Design review of a minibinder against ADP-ribose pyrophosphatase

The site on ADP-ribose pyrophosphatase posed a problem of mixed chemistry. It offered a strand edge with backbone groups available for hydrogen bonding, and hydrophobic side chains interspersed with lysines and acidic residues. A binder had to cover the greasy parts while accommodating charges of both signs. No experiments were involved, so all structures and outcomes here are computational predictions.

Target sequence: MRRSPSLAVDIIILIGNKLVLIKRENEPFKDCFAIPGGFVEYGETVETAAIREAKEETGLDVKNLSFFRVYSDPDRDPRGHTISIVFNGEGKGIPKAGDDARELYLFDLDKIPDNLAFDHNKIIQDFFEKYKVG

Starting binder, 88 residues: YEEEEEVEDEDVDEEALRRAEELLEDLRESMDEEQLENTTIRVVARTDPDGEVQLELVIRDNGETTVIRIDLDDDPTFVVRRPRRRRR

Predicted complex (target, then binder):
Amino acid sequence: MRRSPSLAVDIIILIGNKLVLIKRENEPFKDCFAIPGGFVEYGETVETAAIREAKEETGLDVKNLSFFRVYSDPDRDPRGHTISIVFNGEGKGIPKAGDDARELYLFDLDKIPDNLAFDHNKIIQDFFEKYKVG
Amino acid sequence: YEEEEEVEDEDVDEEALRRAEELLEDLRESMDEEQLENTTIRVVARTDPDGEVQLELVIRDNGETTVIRIDLDDDPTFVVRRPRRRRR
Repeated sequence: MRRSPSLAVDIIILIGNKLVLIKRENEPFKDCFAIPGGFVEYGETVETAAIREAKEETGLDVKNLSFFRVYSDPDRDPRGHTISIVFNGEGKGIPKAGDDARELYLFDLDKIPDNLAFDHNKIIQDFFEKYKVG
Repeated sequence: YEEEEEVEDEDVDEEALRRAEELLEDLRESMDEEQLENTTIRVVARTDPDGEVQLELVIRDNGETTVIRIDLDDDPTFVVRRPRRRRR
């Protein structure tokens, strides 16, 4: 019997200079904020999964989808070994909360909350360090 | 079913209005011409039970309504809420 890690995508979505986060309704990390995302389904590419999850969770289309980084620490997800492929892009359209979240939030980039799920605090910090030259 | 109340401009926090207008521009820039023709966005002032004036973007898109509340406190900056539905 061979075990393998799960594969997820997460999408750093910006509307102008505002970051889109969801608030989790279920354990683990209930009531924490999270980057929109989810598991890759059998038969789709990671890019397709990213666009699908963004639409499902935020109602937004994503323009200029770009690969950012892979996060693969075996302990990042308390549910089990999960690898996340992280993308970033521009959110287009009207934001709407999805099935997994009761509310959707837009944060100014200088007001990102500390109570983020999983390793999402590190992901966001890494993203701003890469793109904040100055 | 609650009605929204309008308030005078001097009761509206200018920073909240600026942030509302910024988001409104960002949203409109994210839409193509067809979406713009089918979407209305209004900035609405609403008085909560404590007497505090709150600003909201009320977005109508093909019969659906989305409300984005502008929050000036610590967190979060903008809260997107599910549209209200008729009571059962």

In the starting model, the binder's fourth strand paired with the target's strand through backbone hydrogen bonds, from F78 to target L106 and from V80 to target L104. Its first helix lay across target K18 and reached the loop containing target G93, I94 and P95, while its second and third strands met target I94 and K96. Every mutation below was in the binder, and each variant was built on and compared with the incumbent, the best design up to that point.

The S30A variant's predicted grip on the target was tighter than the starting design's. Binder S30, in the first helix, had rested against target K92 and hydrogen-bonded to the backbone of target G93. Alanine stayed against K92 and bonded to G93 through its own backbone, so the hydroxyl was dispensable. Alanine's preference for helices may also have helped. S30A was carried forward.

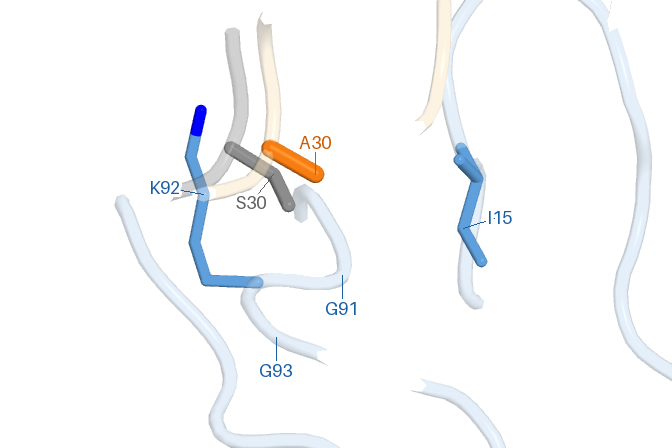
S30A near target I15, K92 and G93, with the old side chain gray, the new one orange and target residues blue, as in all the close-ups. Throughout, dashed lines are the polar contacts of just the one model drawn; the text counts only contacts that most of the models share.

For F78M, binding was expected to be weaker than the incumbent's. In the fourth strand, the binder's phenylalanine had lain against target K18 and L106 while its backbone bonded to L106. Methionine lost these interactions and touched target Y105 instead, and binder R19 came close to the like-charged target K111. A flat, rigid ring apparently held this strand in place better than a flexible chain did. F78 was retained.

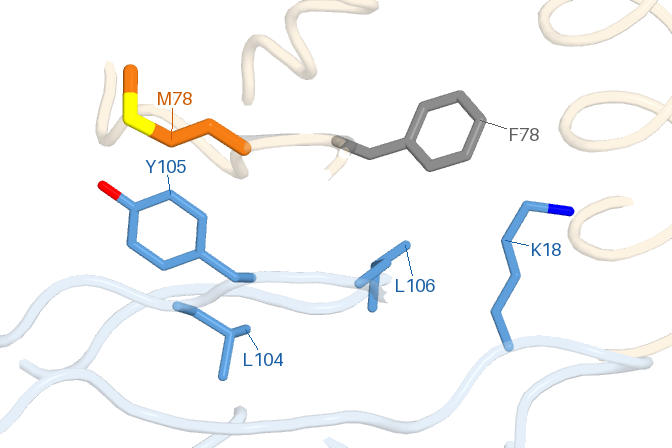
F78M with target K18, L104, Y105 and L106.

The F78Y variant probably bound more strongly, according to the prediction. Tyrosine preserved the packing against target K18 and L106 and the backbone bond to L106. No new contact explained the gain, although a ring tipped with a hydroxyl plausibly suited the charged surroundings. This variant became the incumbent.

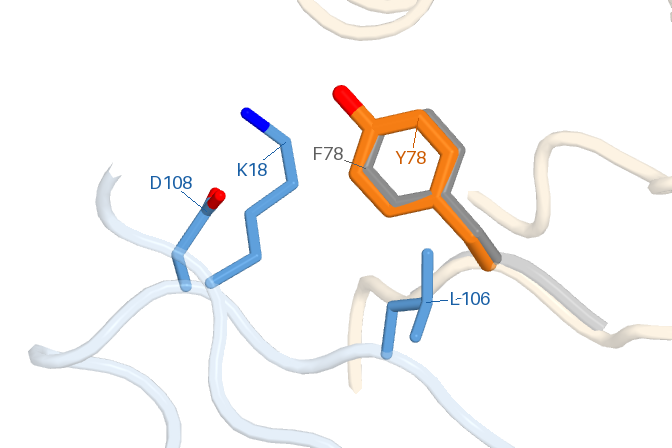
F78Y with target K18, L106 and D108.

E8D/D61H/V79P favored binding to the target in the model. Position 8, in a binder loop, had no lasting contact in either form. In the second strand, H61 stayed against target I94 but gave up the aspartate's salt bridge to target K96. In the fourth, P79 lay against target Y105 as valine had. Proline lacks a backbone NH, but the strand pairing ran through its neighbors, which may explain why it fitted. Elsewhere, binder D26 reached target I15, and binder Y78 gained packing and a hydrogen bond with target D108. All three mutations were kept, though none could be credited individually.

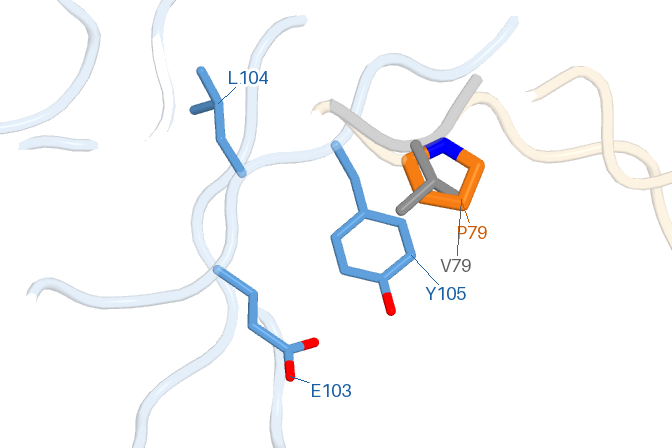
V79P with target E103, L104 and Y105.

The modelled grip of E22S/A30E/T66Y/V80I was far looser than the incumbent's, and the variant could not be placed reliably on the target. In the incumbent, binder E22 formed a salt bridge with target K18, A30 bonded to target G93, and T66 touched target I94. Binder V80 sat among target P95, K96 and L104. Removing a charge pair while enlarging three closely placed side chains could have disrupted the fit in several ways, and the cause was not isolated. The set was discarded.

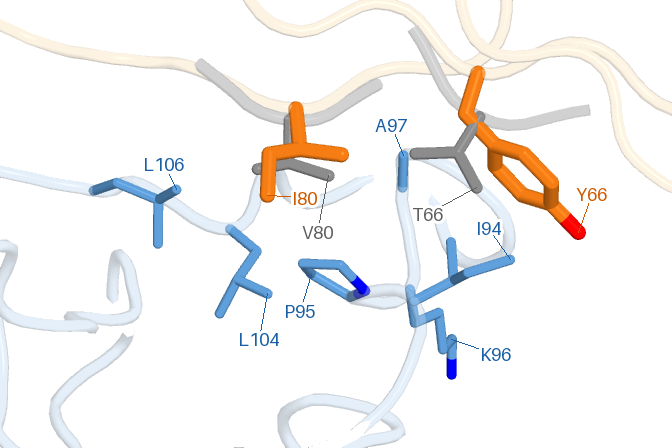
V80I and T66Y with target I94, P95, K96, A97, L104 and L106.

With R19E, the expected binding was much weaker than the incumbent's. The arginine, in the binder's first helix, had formed a salt bridge with target D108, and glutamate put a negative charge beside that same aspartate. Binder E22 was already close to D108, so the reversal probably created a repulsive cluster of acids. R19 stayed.

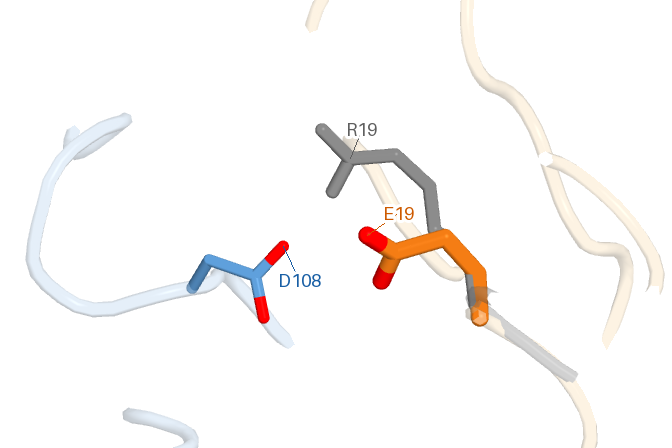
R19E with target D108.

E10G/R19M/D26E/Q35L was predicted to bind about as strongly as the incumbent. Binder loop position 10 remained away from the interface, and M19 lost the salt bridge to target D108. The longer E26 kept its bridge to target K18, left target I15 and hydrogen-bonded to the backbone of target N17. In the second helix, L35 settled against target G93 and I94, which glutamine had only grazed. Gains may have offset losses, but the result suggested that repulsion had mattered more in R19E than the missing bridge. None of these mutations was adopted from this variant.

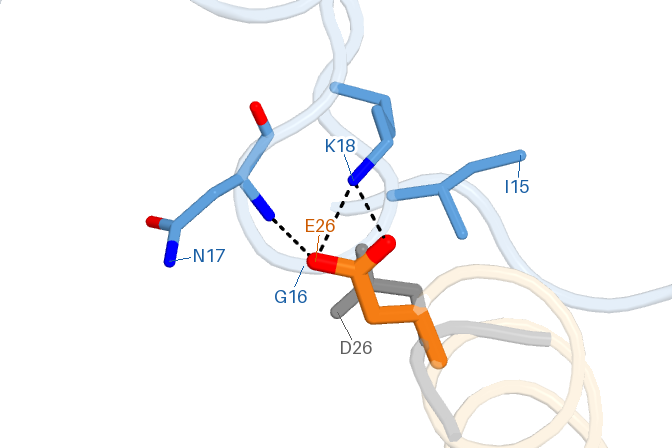
D26E with target I15, G16, N17 and K18.

R19Y/L23I/A30R/P79K strongly disfavored binding in the prediction, which yielded no dependable arrangement of the complex. The set removed the binder's bridge to target D108, altered a helix residue lying lightly against target K18 and L106, and replaced the proline on target Y105. It also put a long, positive side chain where A30 approached target G93, next to target K92. Crowding or repulsion there was plausible but could not be separated from the other changes. The incumbent stood.

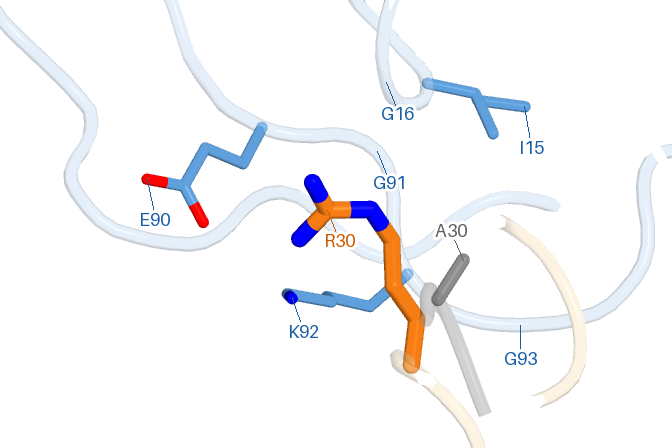
A30R, with the variant laid onto the earlier design's pose, near target I15, G16, E90, K92 and G93.

The I68Q variant's computed grip was far looser than before, and its position on the target was uncertain. Binder I68, in the third strand, had only brushed target P95 and L106, so direct contacts hardly accounted for the size of the loss. The isoleucine may have supported the binder's hydrophobic core at the edge of the interface, where a polar amide would be costly to bury. I68 was retained.

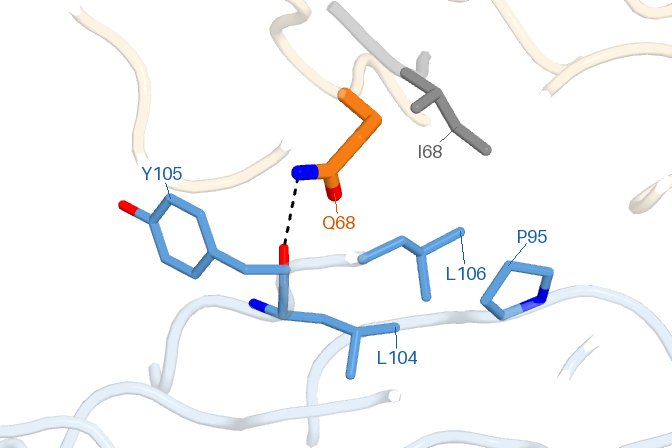
I68Q with target P95, L104, Y105 and L106.

For E64N, binding was expected to be on par with the incumbent's. The glutamate in the binder's third strand had formed a salt bridge with target K96, whereas asparagine made only a glancing contact. Binder T66 gained a hydrogen bond to the backbone of target P95. Either that compensated or the bridge contributed little, as is common for charge pairs exposed to water. E64 remained.

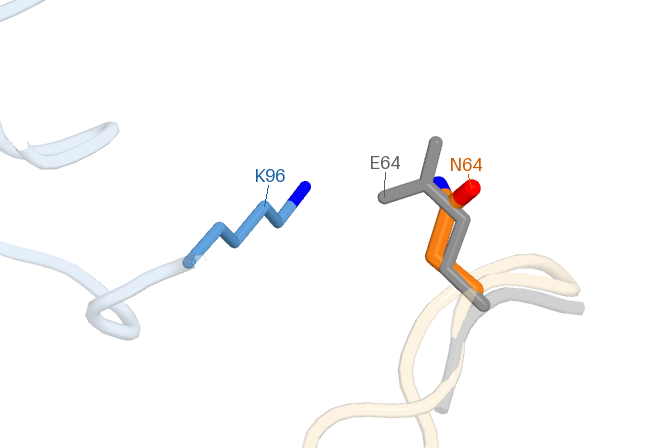
E64N with target K96.

Q35L/D48N/P49E/T77A probably bound more strongly, on the computed evidence. Binder L35 again lay against target G93 and I94, giving the isoleucine a nonpolar partner. Positions 48 and 49, at the end of the first strand and in the following loop, made no persistent target contact. In the fourth strand, A77 touched target F107 as threonine had. Binder Y78 now reached F107 too, and binder A30 regained contact with target K92. Better hydrophobic coverage was a reasonable explanation, but Q35L had also appeared in a neutral set and was never tested alone. All four mutations were carried forward.

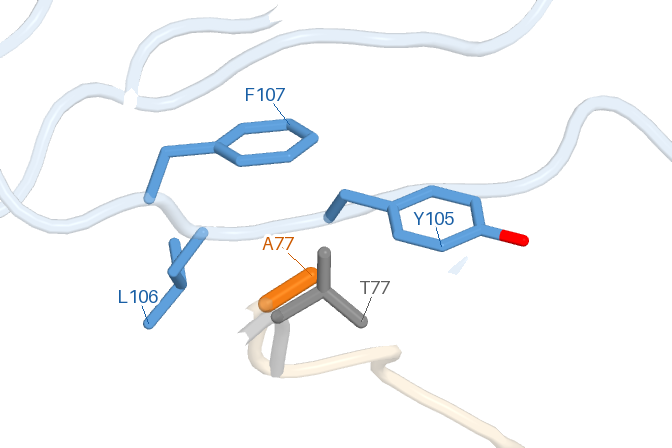
T77A with target Y105, L106 and F107.

N62E had a neutral influence on predicted binding. This binder loop position did not engage the target with either side chain, so the added charge presumably faced solvent. Binder Y78 lost its contact with target F107 at no evident cost. The mutation was not kept.

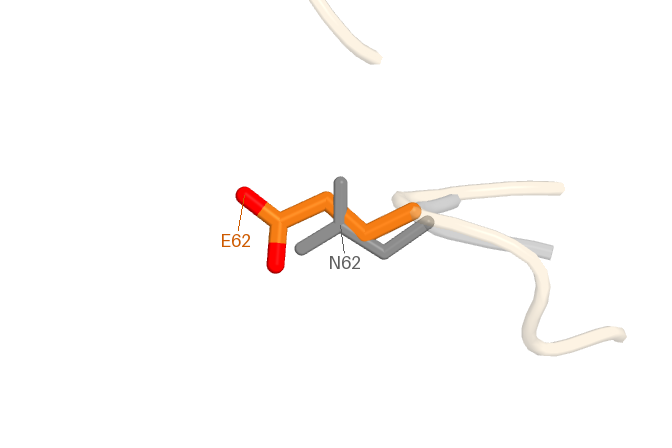
N62E, with no target residue close enough to be drawn.

The E14P variant's modelled grip was no tighter or looser than before. Neither residue had a stable target contact. Proline usually disrupts helices, but position 14 lay near the start of the binder's first helix, where it is more easily accommodated. The incumbent was unchanged.

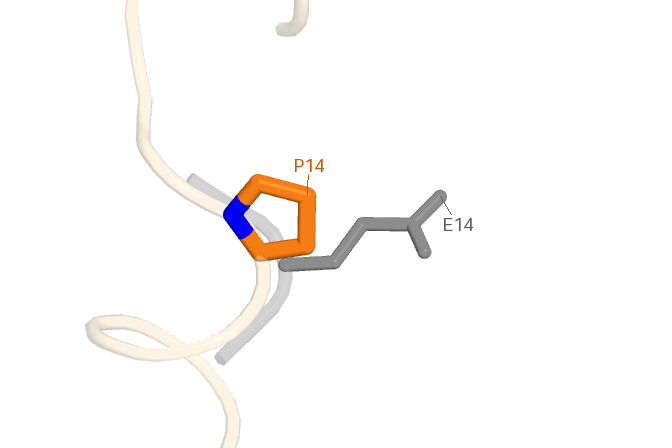
E14P, with no target residue near enough to be drawn.

For L23E/I59K/E64K/R82M, expected binding fell far below the incumbent's, with no trustworthy model of the complex. Binder L23 had rested on target K18 and I59 on target I94, and both became charged. Binder E64 and the loop residue R82 had formed salt bridges with target K96 and D99, respectively. Given the neutral E64N result, losing the K96 bridge seemed an insufficient explanation. Burying new charges or placing lysine opposite K96 was more plausible, though no single mutation could be blamed. The set was dropped.

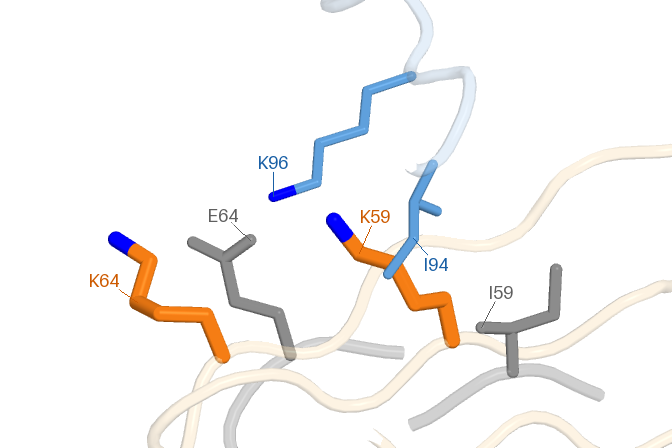
I59K and E64K, with the variant laid onto the earlier design's pose, near target I94 and K96.

E10G/D13S/V67A was predicted to bind as strongly as the incumbent. The two loop positions and the third-strand position all lacked sustained target contact, before and after. Binder L23 and A30 slipped off target K18 and K92, suggesting that those contacts were marginal. The mutations were set aside.

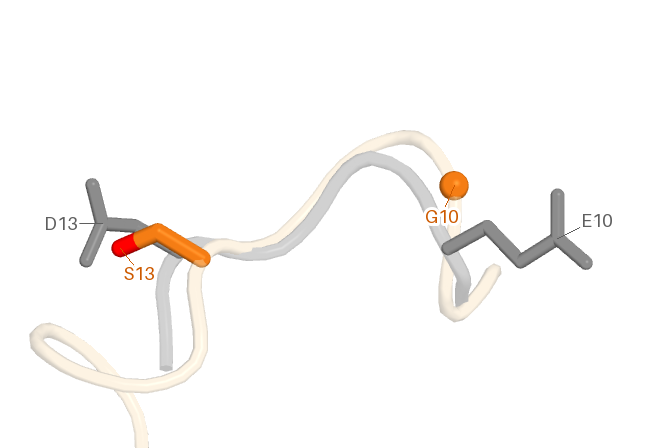
E10G and D13S, with no target residue close enough to be drawn.

I70V neither favored nor disfavored binding in the model. This residue in the binder's third strand stayed clear of the target, and valine preserved its branched, hydrophobic character. Binder A30 again lost contact with target K92 without apparent penalty. I70 was kept.

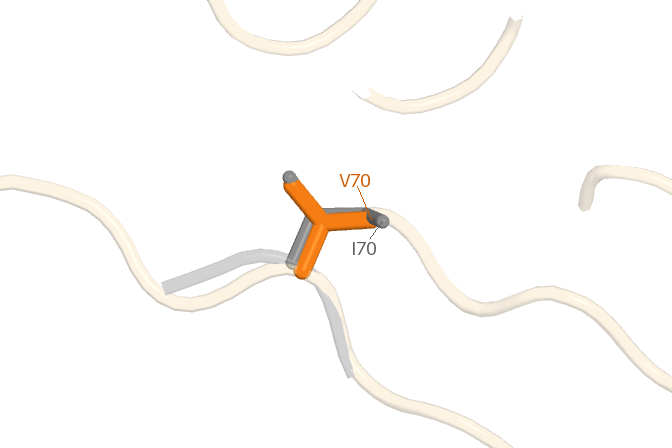
I70V, with no target residue near enough to be drawn.

The predicted grip of R19N/E22N/D26T/M31W was looser than the incumbent's. On the binder's first helix, N19 lost the bridge to target D108, and N22 reduced a bridge with target K18 to a hydrogen bond. T26 lost the other K18 bridge and the contact with target G16, keeping only target I15. In the adjoining loop, W31 packed against target G93 and I94 and bonded to the G93 backbone, where methionine had made little contact. The added packing apparently failed to make up for neutralizing the helix face. The variant was not adopted.

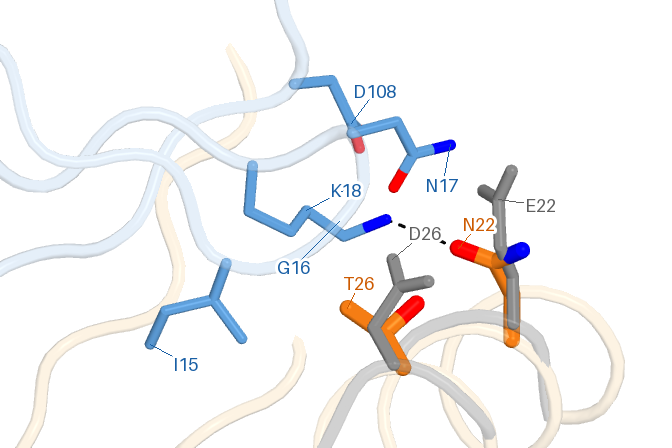
D26T and E22N with target I15, G16, N17, K18 and D108.

The best design overall therefore carried E8D/S30A/Q35L/D48N/P49E/D61H/T77A/F78Y/V79P. It was predicted to bind far better than the starting design, and its interface was modelled with confidence.

Final binder: YEEEEEVDDEDVDEEALRRAEELLEDLREAMDEELLENTTIRVVARTNEDGEVQLELVIRHNGETTVIRIDLDDDPAYPVRRPRRRRR

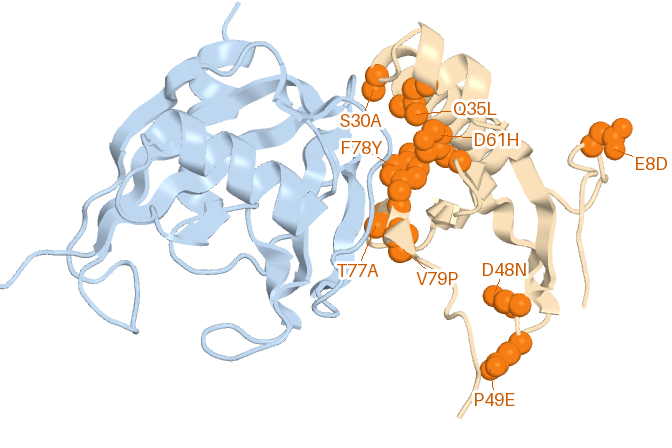
The whole final complex, with the target pale blue, the binder pale orange and side chains that differ from the start shown as orange spheres.

For this target, the predictions favored a binder strand paired with target L104 and L106 through the backbones of positions 80 and 78. Position 78 did best with an aromatic ring, preferably tyrosine, lying against target K18 and L106 and able to hydrogen-bond to target D108. Compact residues at binder positions 77, 79 and 80 covered target F107, Y105 and L104. Along the first helix, the favored pattern was alanine at 30 beside target G93, acids at 22 and 26 facing target K18, and arginine at 19 facing target D108, although that arginine appeared replaceable in one combination. Binder L35, I59, H61 and T66 surrounded target I94, with L27 on target P95 and a hydrophobic I68 close by.

The clearest things to avoid, each predicted from a single mutation, were an acid at binder position 19, methionine in place of the ring at 78, and a polar residue such as glutamine at 68. Combined mutations argued less directly against long, charged side chains at 30, charges at 23 and 59, and removing both acids opposite target K18. The salt bridge to target K96 and most changes away from the interface made little predicted difference.